# Designing a minibinder for a DUF695 protein

The binder covers a patch of β-strands, an adjoining helix and nearby loops on the target, a DUF695 domain-containing protein from Bacteroidota. This surface mixes hydrophobic, polar and charged side chains.

Target sequence: MSLFKRLFGKSGVTQPGEPVFPGENFSILKLNMSDGLALATVNKAYENYPNKSFYPFLVGIELEILDKNDSGHPVDTEAARLNQIQDEIETLLRQKHTVHSVARVTRNGTRDILIYIDTPKLIREELNTFFEAILKERQVNFSIQKDASWSAVAGFINL

Starting binder, 85 residues long: MVSVLQRGGYVVVDIDLDDPSLVSEYYSPRSKRPFITIAGNLKVRVERDPERNVIKITITDLKTGRVQEYEYDLKTRELRLVRER

In silico complex, binder last:
Amino acid sequence: MSLFKRLFGKSGVTQPGEPVFPGENFSILKLNMSDGLALATVNKAYENYPNKSFYPFLVGIELEILDKNDSGHPVDTEAARLNQIQDEIETLLRQKHTVHSVARVTRNGTRDILIYIDTPKLIREELNTFFEAILKERQVNFSIQKDASWSAVAGFINL
Amino acid sequence: MVSVLQRGGYVVVDIDLDDPSLVSEYYSPRSKRPFITIAGNLKVRVERDPERNVIKITITDLKTGRVQEYEYDLKTRELRLVRER
């Protein structure tokens, strides 16, 4: 058997159940897509993040962009509102989940928000109430899919 | 697999995939343009038919090429699969 160690100590009892976040390393990527130029803001600190498999559920949120400049990107006040909506969604999700916000993509009148969470059970009534309010001003879509390999964001975070 | 819930001034289109995966589109029938979502292997297009009181829902499986077309009648609240290829 193992003489491995009886080392003293209290080994894992204090091990964190707390999530580990990789920090922030934001890059902006320009992507030529069939429907036009997309800009992705990506936290590249996730490239070598070791705990991806603990967060196998991809939440995708797509928000209609209302006020765009000549390049098709949101004007400053619109970008601020889109960011505020993302923050509110993440706050709702954090009530029951660890939330990893990996990327957001602006393309063809839509902002996509790509988030990975640890469990699939959503707080649907709170989300429905929130999205009902958002729909008074703009279209919104929501999805959850299992993506344990983080394949949906691999092209963004790995360069 | 596809269900629609009409709530006040909007519809929620739920596409149940392999549990626990789903796609939910929150769509306002007042929208002036189709809303297209790509989630995993699915491309979902939701739009109002301007000549009829229906929401058209087109689901394309990008791996197989299979296409399902649904219509949701906003007055009768009935969902029908109208075409599949």

However plausible they look, the structures and binding effects described here are computed, not measured. Each mutant is made from, and compared with, the best design so far, called the template. All mutations are in the binder.

## The binder's third and fourth strands

Does L22Y/Y26Q affect how the binder binds the target? Both positions lie in the third strand, and their contacts are unknown because the starting design cannot be placed reliably on the target.

It seems to: predicted binding weakens. The mutant cannot be placed either, so no contact explains the loss, and the starting design remains the template.

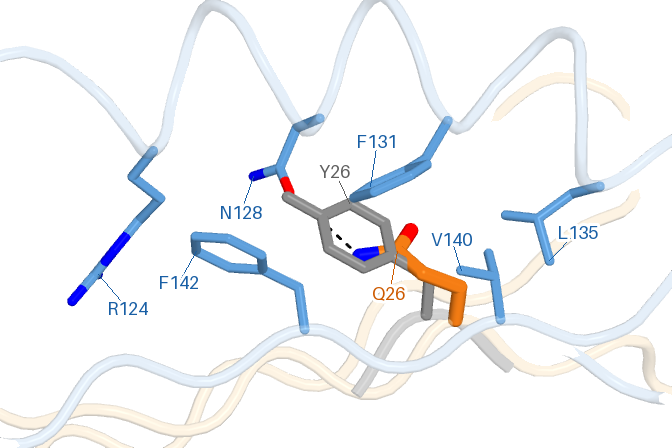
Y26Q near target N128, F131, L135 and V140, with the old side chain gray, the new one orange and target residues blue. In every panel, a dashed line is a polar contact in that particular model; the description keeps to bonds found in a majority of the models.

What does R30Y/A39V do to binding? Binder R30 sits in a loop and A39 in the fourth strand, neither with known partners.

It is predicted to impair binding. The pair removes a positive charge and enlarges a small side chain, but with the binding mode still unsettled the cause is unclear. Neither mutation is kept.

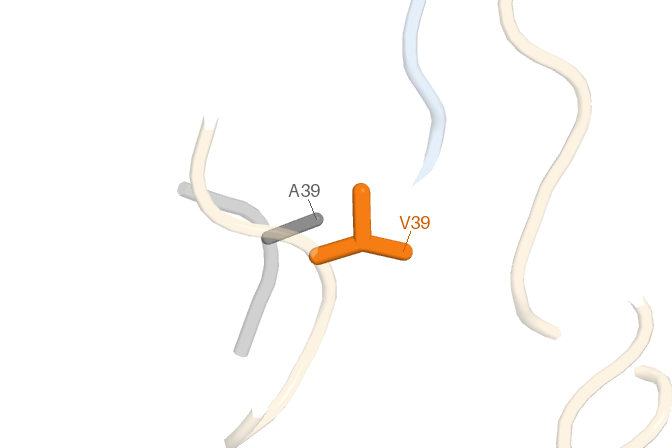
An overlay at A39V, with no target residue close enough to be drawn.

Is binding diminished in the S28A/F35Q mutant? Binder S28 is in a loop and F35 in the fourth strand, again without assignable contacts.

Yes, predicted binding is diminished. No dependable arrangement emerges to show which mutation is responsible, and the template stays as it is.

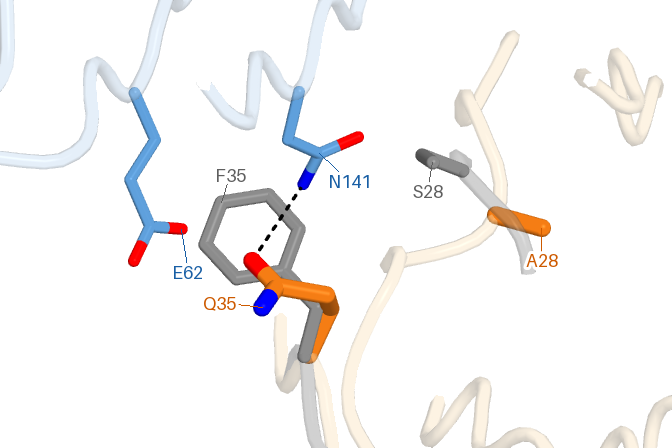
An overlay at S28A/F35Q, with target E62 and N141.

Does F35N affect binding? It replaces the same fourth-strand phenylalanine, whose partners are unknown, with a short amide.

It seems to: predicted binding improves, and this mutant becomes the template. The binder now has a well-defined position, with N35 resting against target Q139 and hydrogen-bonding to target N141. A small polar side chain probably suits these amides better than an aromatic ring does. The earlier glutamine may be too long, though S28A clouds that comparison.

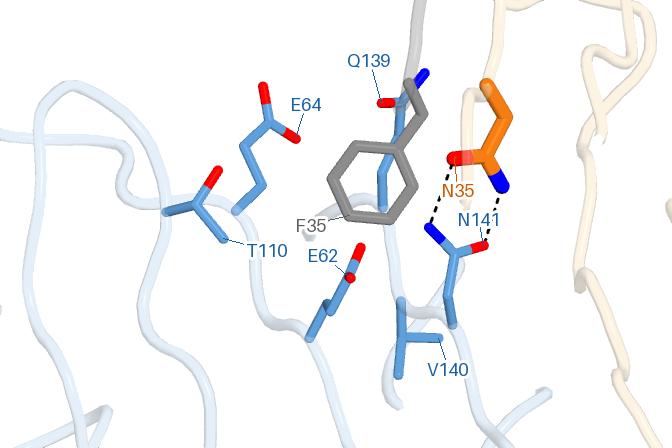
F35N among target residues including E62, Q139 and N141.

What does E25P do to the binding of this template? Binder E25, in the third strand, only grazes target N141.

It is predicted to impair binding severely, and is not kept. The binder loses its defined position, which so slight a contact hardly explains. Proline restricts the backbone and removes an amide hydrogen, changes that this particular template may accommodate poorly.

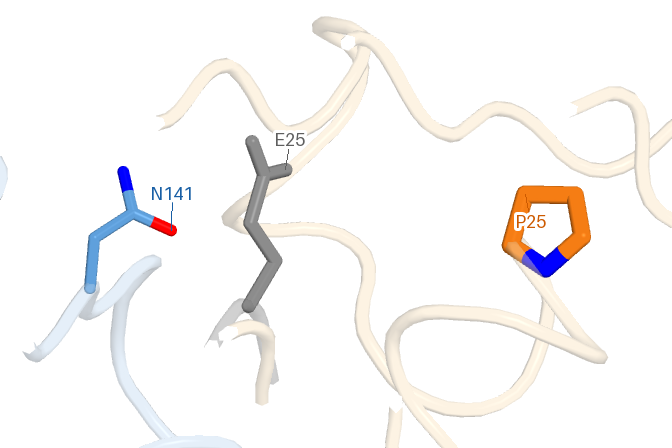
An overlay at E25P, beside target N141.

## The third strand and the loop leading into it

Is binding diminished in the P20K/Y26W mutant? Binder P20, in a loop, rests on target F57 and P120. Third-strand Y26 hydrogen-bonds to target N128 and lies against N128, F131, L135 and V140.

Yes, computed binding is diminished, and the template stands. K20 finds no lasting partner. The binder shifts, with W26 meeting target L122, R124, F131 and F142 and pairing its backbone with F142. Binder R33 loses its salt bridge to target E64, and binder T37 its packing against target N141. The larger ring may force the shift, but the mutations cannot be judged separately.

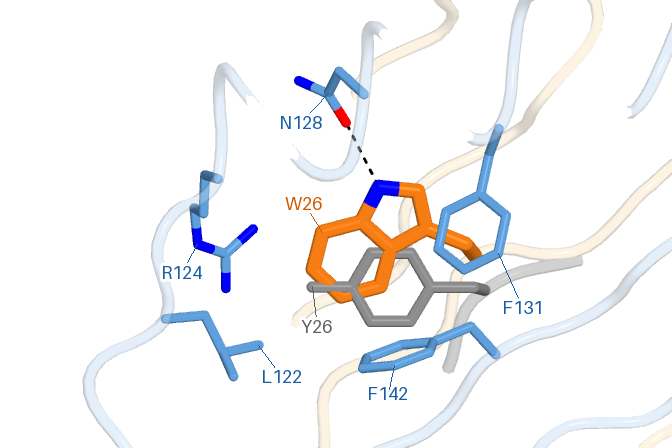
An overlay at Y26W, with target L122, R124, N128, F131 and F142.

Does D19T/P20E affect binding? In this binder loop, D19 has no persistent target contact, while P20 touches target F57 and P120.

It seems to: modelled binding improves, and both mutations join F35N in the template. E20 keeps the proline's partners and adds a salt bridge to target K146, while binder L17 comes to rest on target Q145. Charge pairing is a plausible contributor, although D19T could also matter.

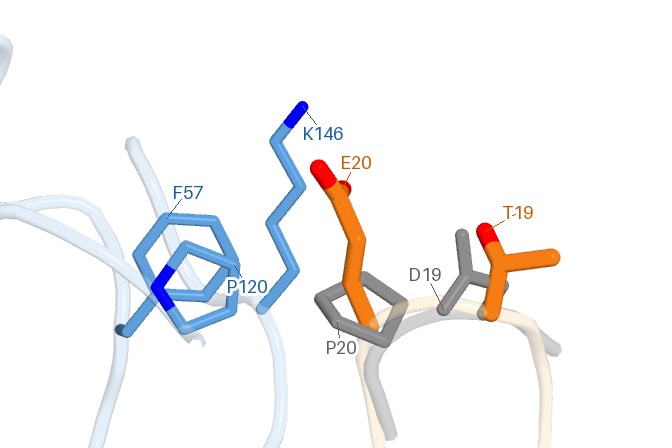
D19T/P20E with target F57, P120 and K146.

What does E25P do to binding when the template carries D19T/P20E/F35N? Here third-strand E25 lies against target N141.

It is predicted to enhance binding greatly, and is carried forward. P25 only brushes target V140 and N141, but binder L22 gains packing against target F142, and binder Y26 gains a backbone hydrogen bond with target V140. Binder S24 loses its hydrogen bond to target R124.

Proline may hold the strand in a shape that pairs well with the target's strand. Because the same mutation is so damaging without D19T/P20E, any such benefit appears to depend on the neighboring loop.

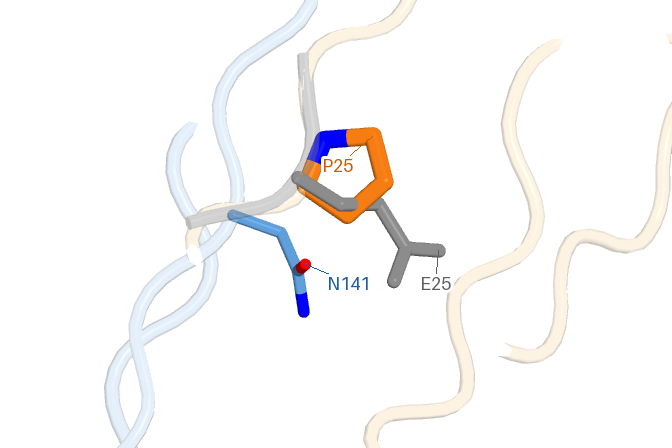
E25P beside target N141.

## The fourth strand and the contact loops

Is binding diminished in the E20G/N35R mutant? Binder loop residue E20 lies on target F57 and P120, while fourth-strand N35 touches target Q139 and hydrogen-bonds to N141.

Yes, predicted binding is sharply diminished, and the pair is dropped. The binder no longer settles in a reliable position. Glycine removes the side chain's packing and may loosen the loop, while arginine may be too long for the asparagine's site. Either could account for the loss.

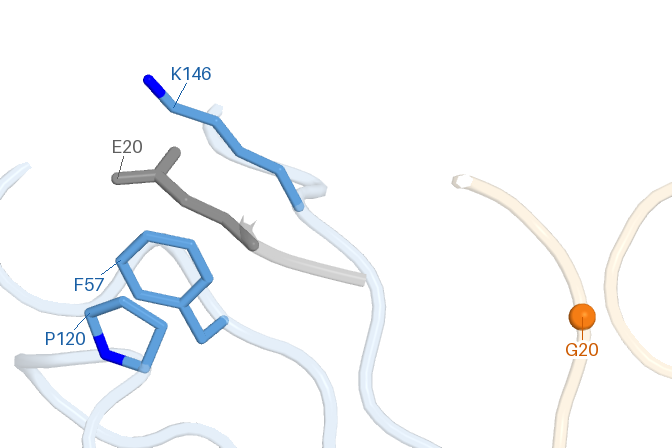
An overlay at E20G, with target F57, P120 and K146.

Does T37K affect binding? Binder T37, in the fourth strand, hydrogen-bonds to target E62 and sits against target N141.

It seems to: predicted binding weakens greatly, so T37 stays. The mutant's placement is too uncertain to assign contacts. Lysine might look like a natural partner for E62, but the site probably needs threonine's short reach, its hydroxyl or its preference for strands.

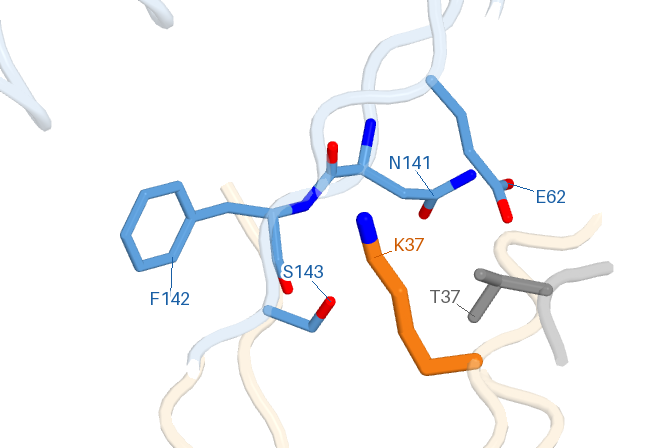
An overlay at T37K, with target E62, N141, F142 and S143.

What does E20I/P34F do to binding? Both are binder loop positions: E20 contacts target F57 and P120, and the backbone of P34 hydrogen-bonds to target Q139.

It is expected to impair binding severely, and the template is unchanged. No trustworthy arrangement remains. Losing proline may relax the turn that presents N35, and isoleucine may fit poorly at position 20, but neither effect is isolated.

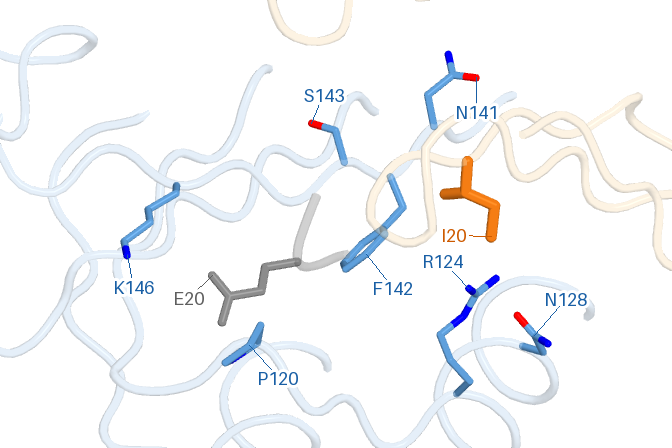
An overlay at E20I, with target residues including P120, F142 and K146.

## The strand pairing and the target helix

Is binding diminished in the L22E mutant? Binder L22, in the third strand, nestles against target F142 and I144 and pairs its backbone with I144.

Yes, modelled binding is diminished, and leucine is retained. E22 keeps the packing and backbone bond with I144 and forms a salt bridge to target R124, but leaves F142. Binder Y10 gains contact with target K136 and loses its hydrogen bond to the backbone of target N128. The salt bridge apparently does not repay the cost of putting a charge beside hydrophobic residues.

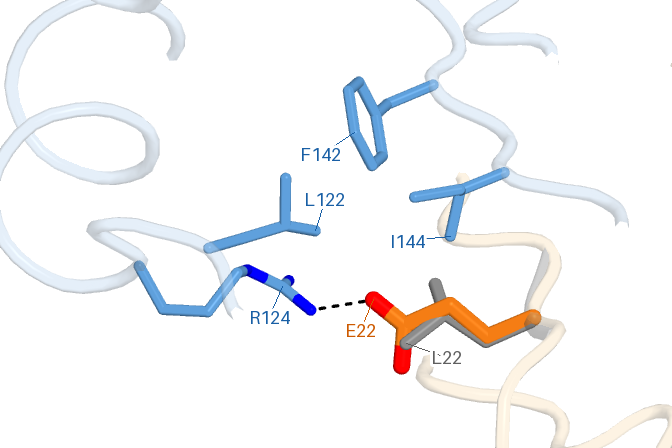
L22E with target L122, R124, F142 and I144.

Does Y10Q/P34I affect binding? Binder Y10, in the second strand, hydrogen-bonds to the backbone of target N128 and lies on E132 and L135 of the same helix. Binder loop residue P34 bonds through its backbone to target Q139.

It seems to: computed binding weakens drastically, and neither mutation is kept. The binder's position becomes uncertain. Glutamine probably cannot cover the helix as tyrosine does, but this mutant shares the loss of P34 with E20I/P34F, so the loop may be responsible too.

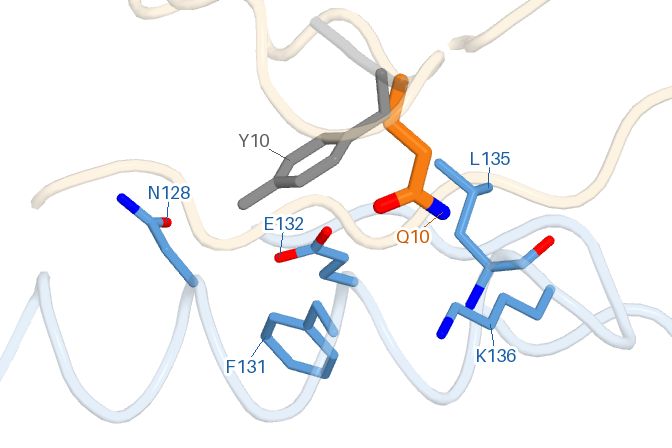
An overlay at Y10Q, with target N128, F131, E132, L135 and K136.

What does L22M do to binding? This third-strand leucine touches target F142 and I144, with a backbone bond to the latter.

It leaves predicted binding about unchanged, and the template keeps leucine. M22 preserves the I144 interactions but not the F142 contact, and binder S24 regains its hydrogen bond to target R124. Since methionine and glutamate both give up F142, their different outcomes suggest that hydrophobic character matters more than that contact, though the restored bond may also compensate.

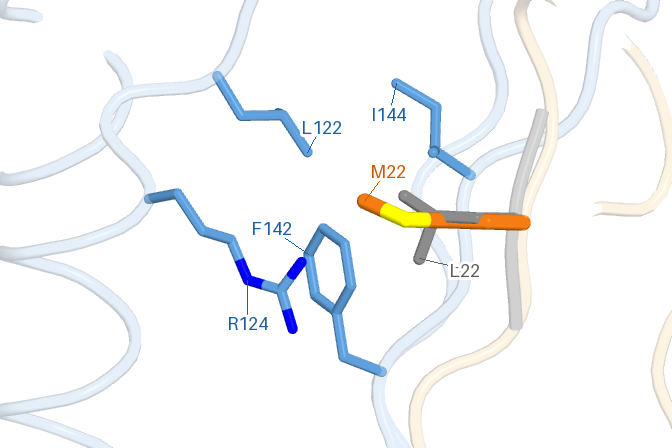
L22M with target L122, R124, F142 and I144.

Is binding diminished in the Y26F/S31E mutant? Third-strand Y26 lies against target N128, F131, L135 and V140, hydrogen-bonds to N128 and pairs its backbone with V140. Binder loop residue S31 just skims target Q139.

Yes, predicted binding is greatly diminished, and the pair is discarded. The complex has no dependable geometry. Phenylalanine lacks the hydroxyl that probably bonds to N128, but the new negative charge at position 31 could equally be the cause.

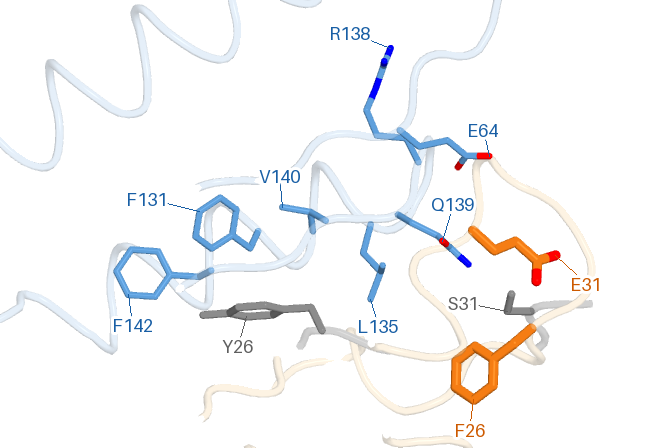
An overlay at Y26F/S31E, with target residues including E64, F131, L135 and Q139.

## The interface as a whole

The best design carries D19T/P20E/E25P/F35N and is predicted to bind far better than the starting design, with a confidently modelled interface.

Its sequence: MVSVLQRGGYVVVDIDLDTESLVSPYYSPRSKRPNITIAGNLKVRVERDPERNVIKITITDLKTGRVQEYEYDLKTRELRLVRER

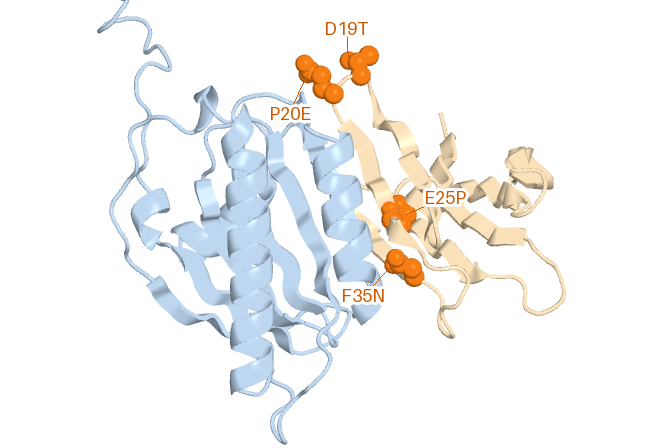
The whole final complex, with the target pale blue, the binder pale orange and side chains that differ from the start as orange spheres.

The predictions favor a binder strand that pairs with the target's, joining the backbones of binder L22, S24 and Y26 to target I144, F142 and V140, respectively. Position 22 suits a hydrophobic side chain such as leucine or methionine. Proline is favored at 25 when accompanied by T19 and E20, the latter resting on target F57 and P120.

Along the target helix, the favored design keeps tyrosines at 10 and 26 for packing and hydrogen bonding, although neither is tested alone. Salt bridges link binder R7 to target E125 and E132, and binder D14 to target R124. Facing target E62, Q139 and N141, the predictions favor the short polar N35 and T37, alongside binder P34 and a salt bridge from binder R33 to target E64.

They argue against a negative charge at 22, phenylalanine at 35 and lysine at 37. Less certainly, because the evidence comes from paired mutations, they also discourage arginine at 35 and the replacement of binder Y10, E20, Y26 or P34.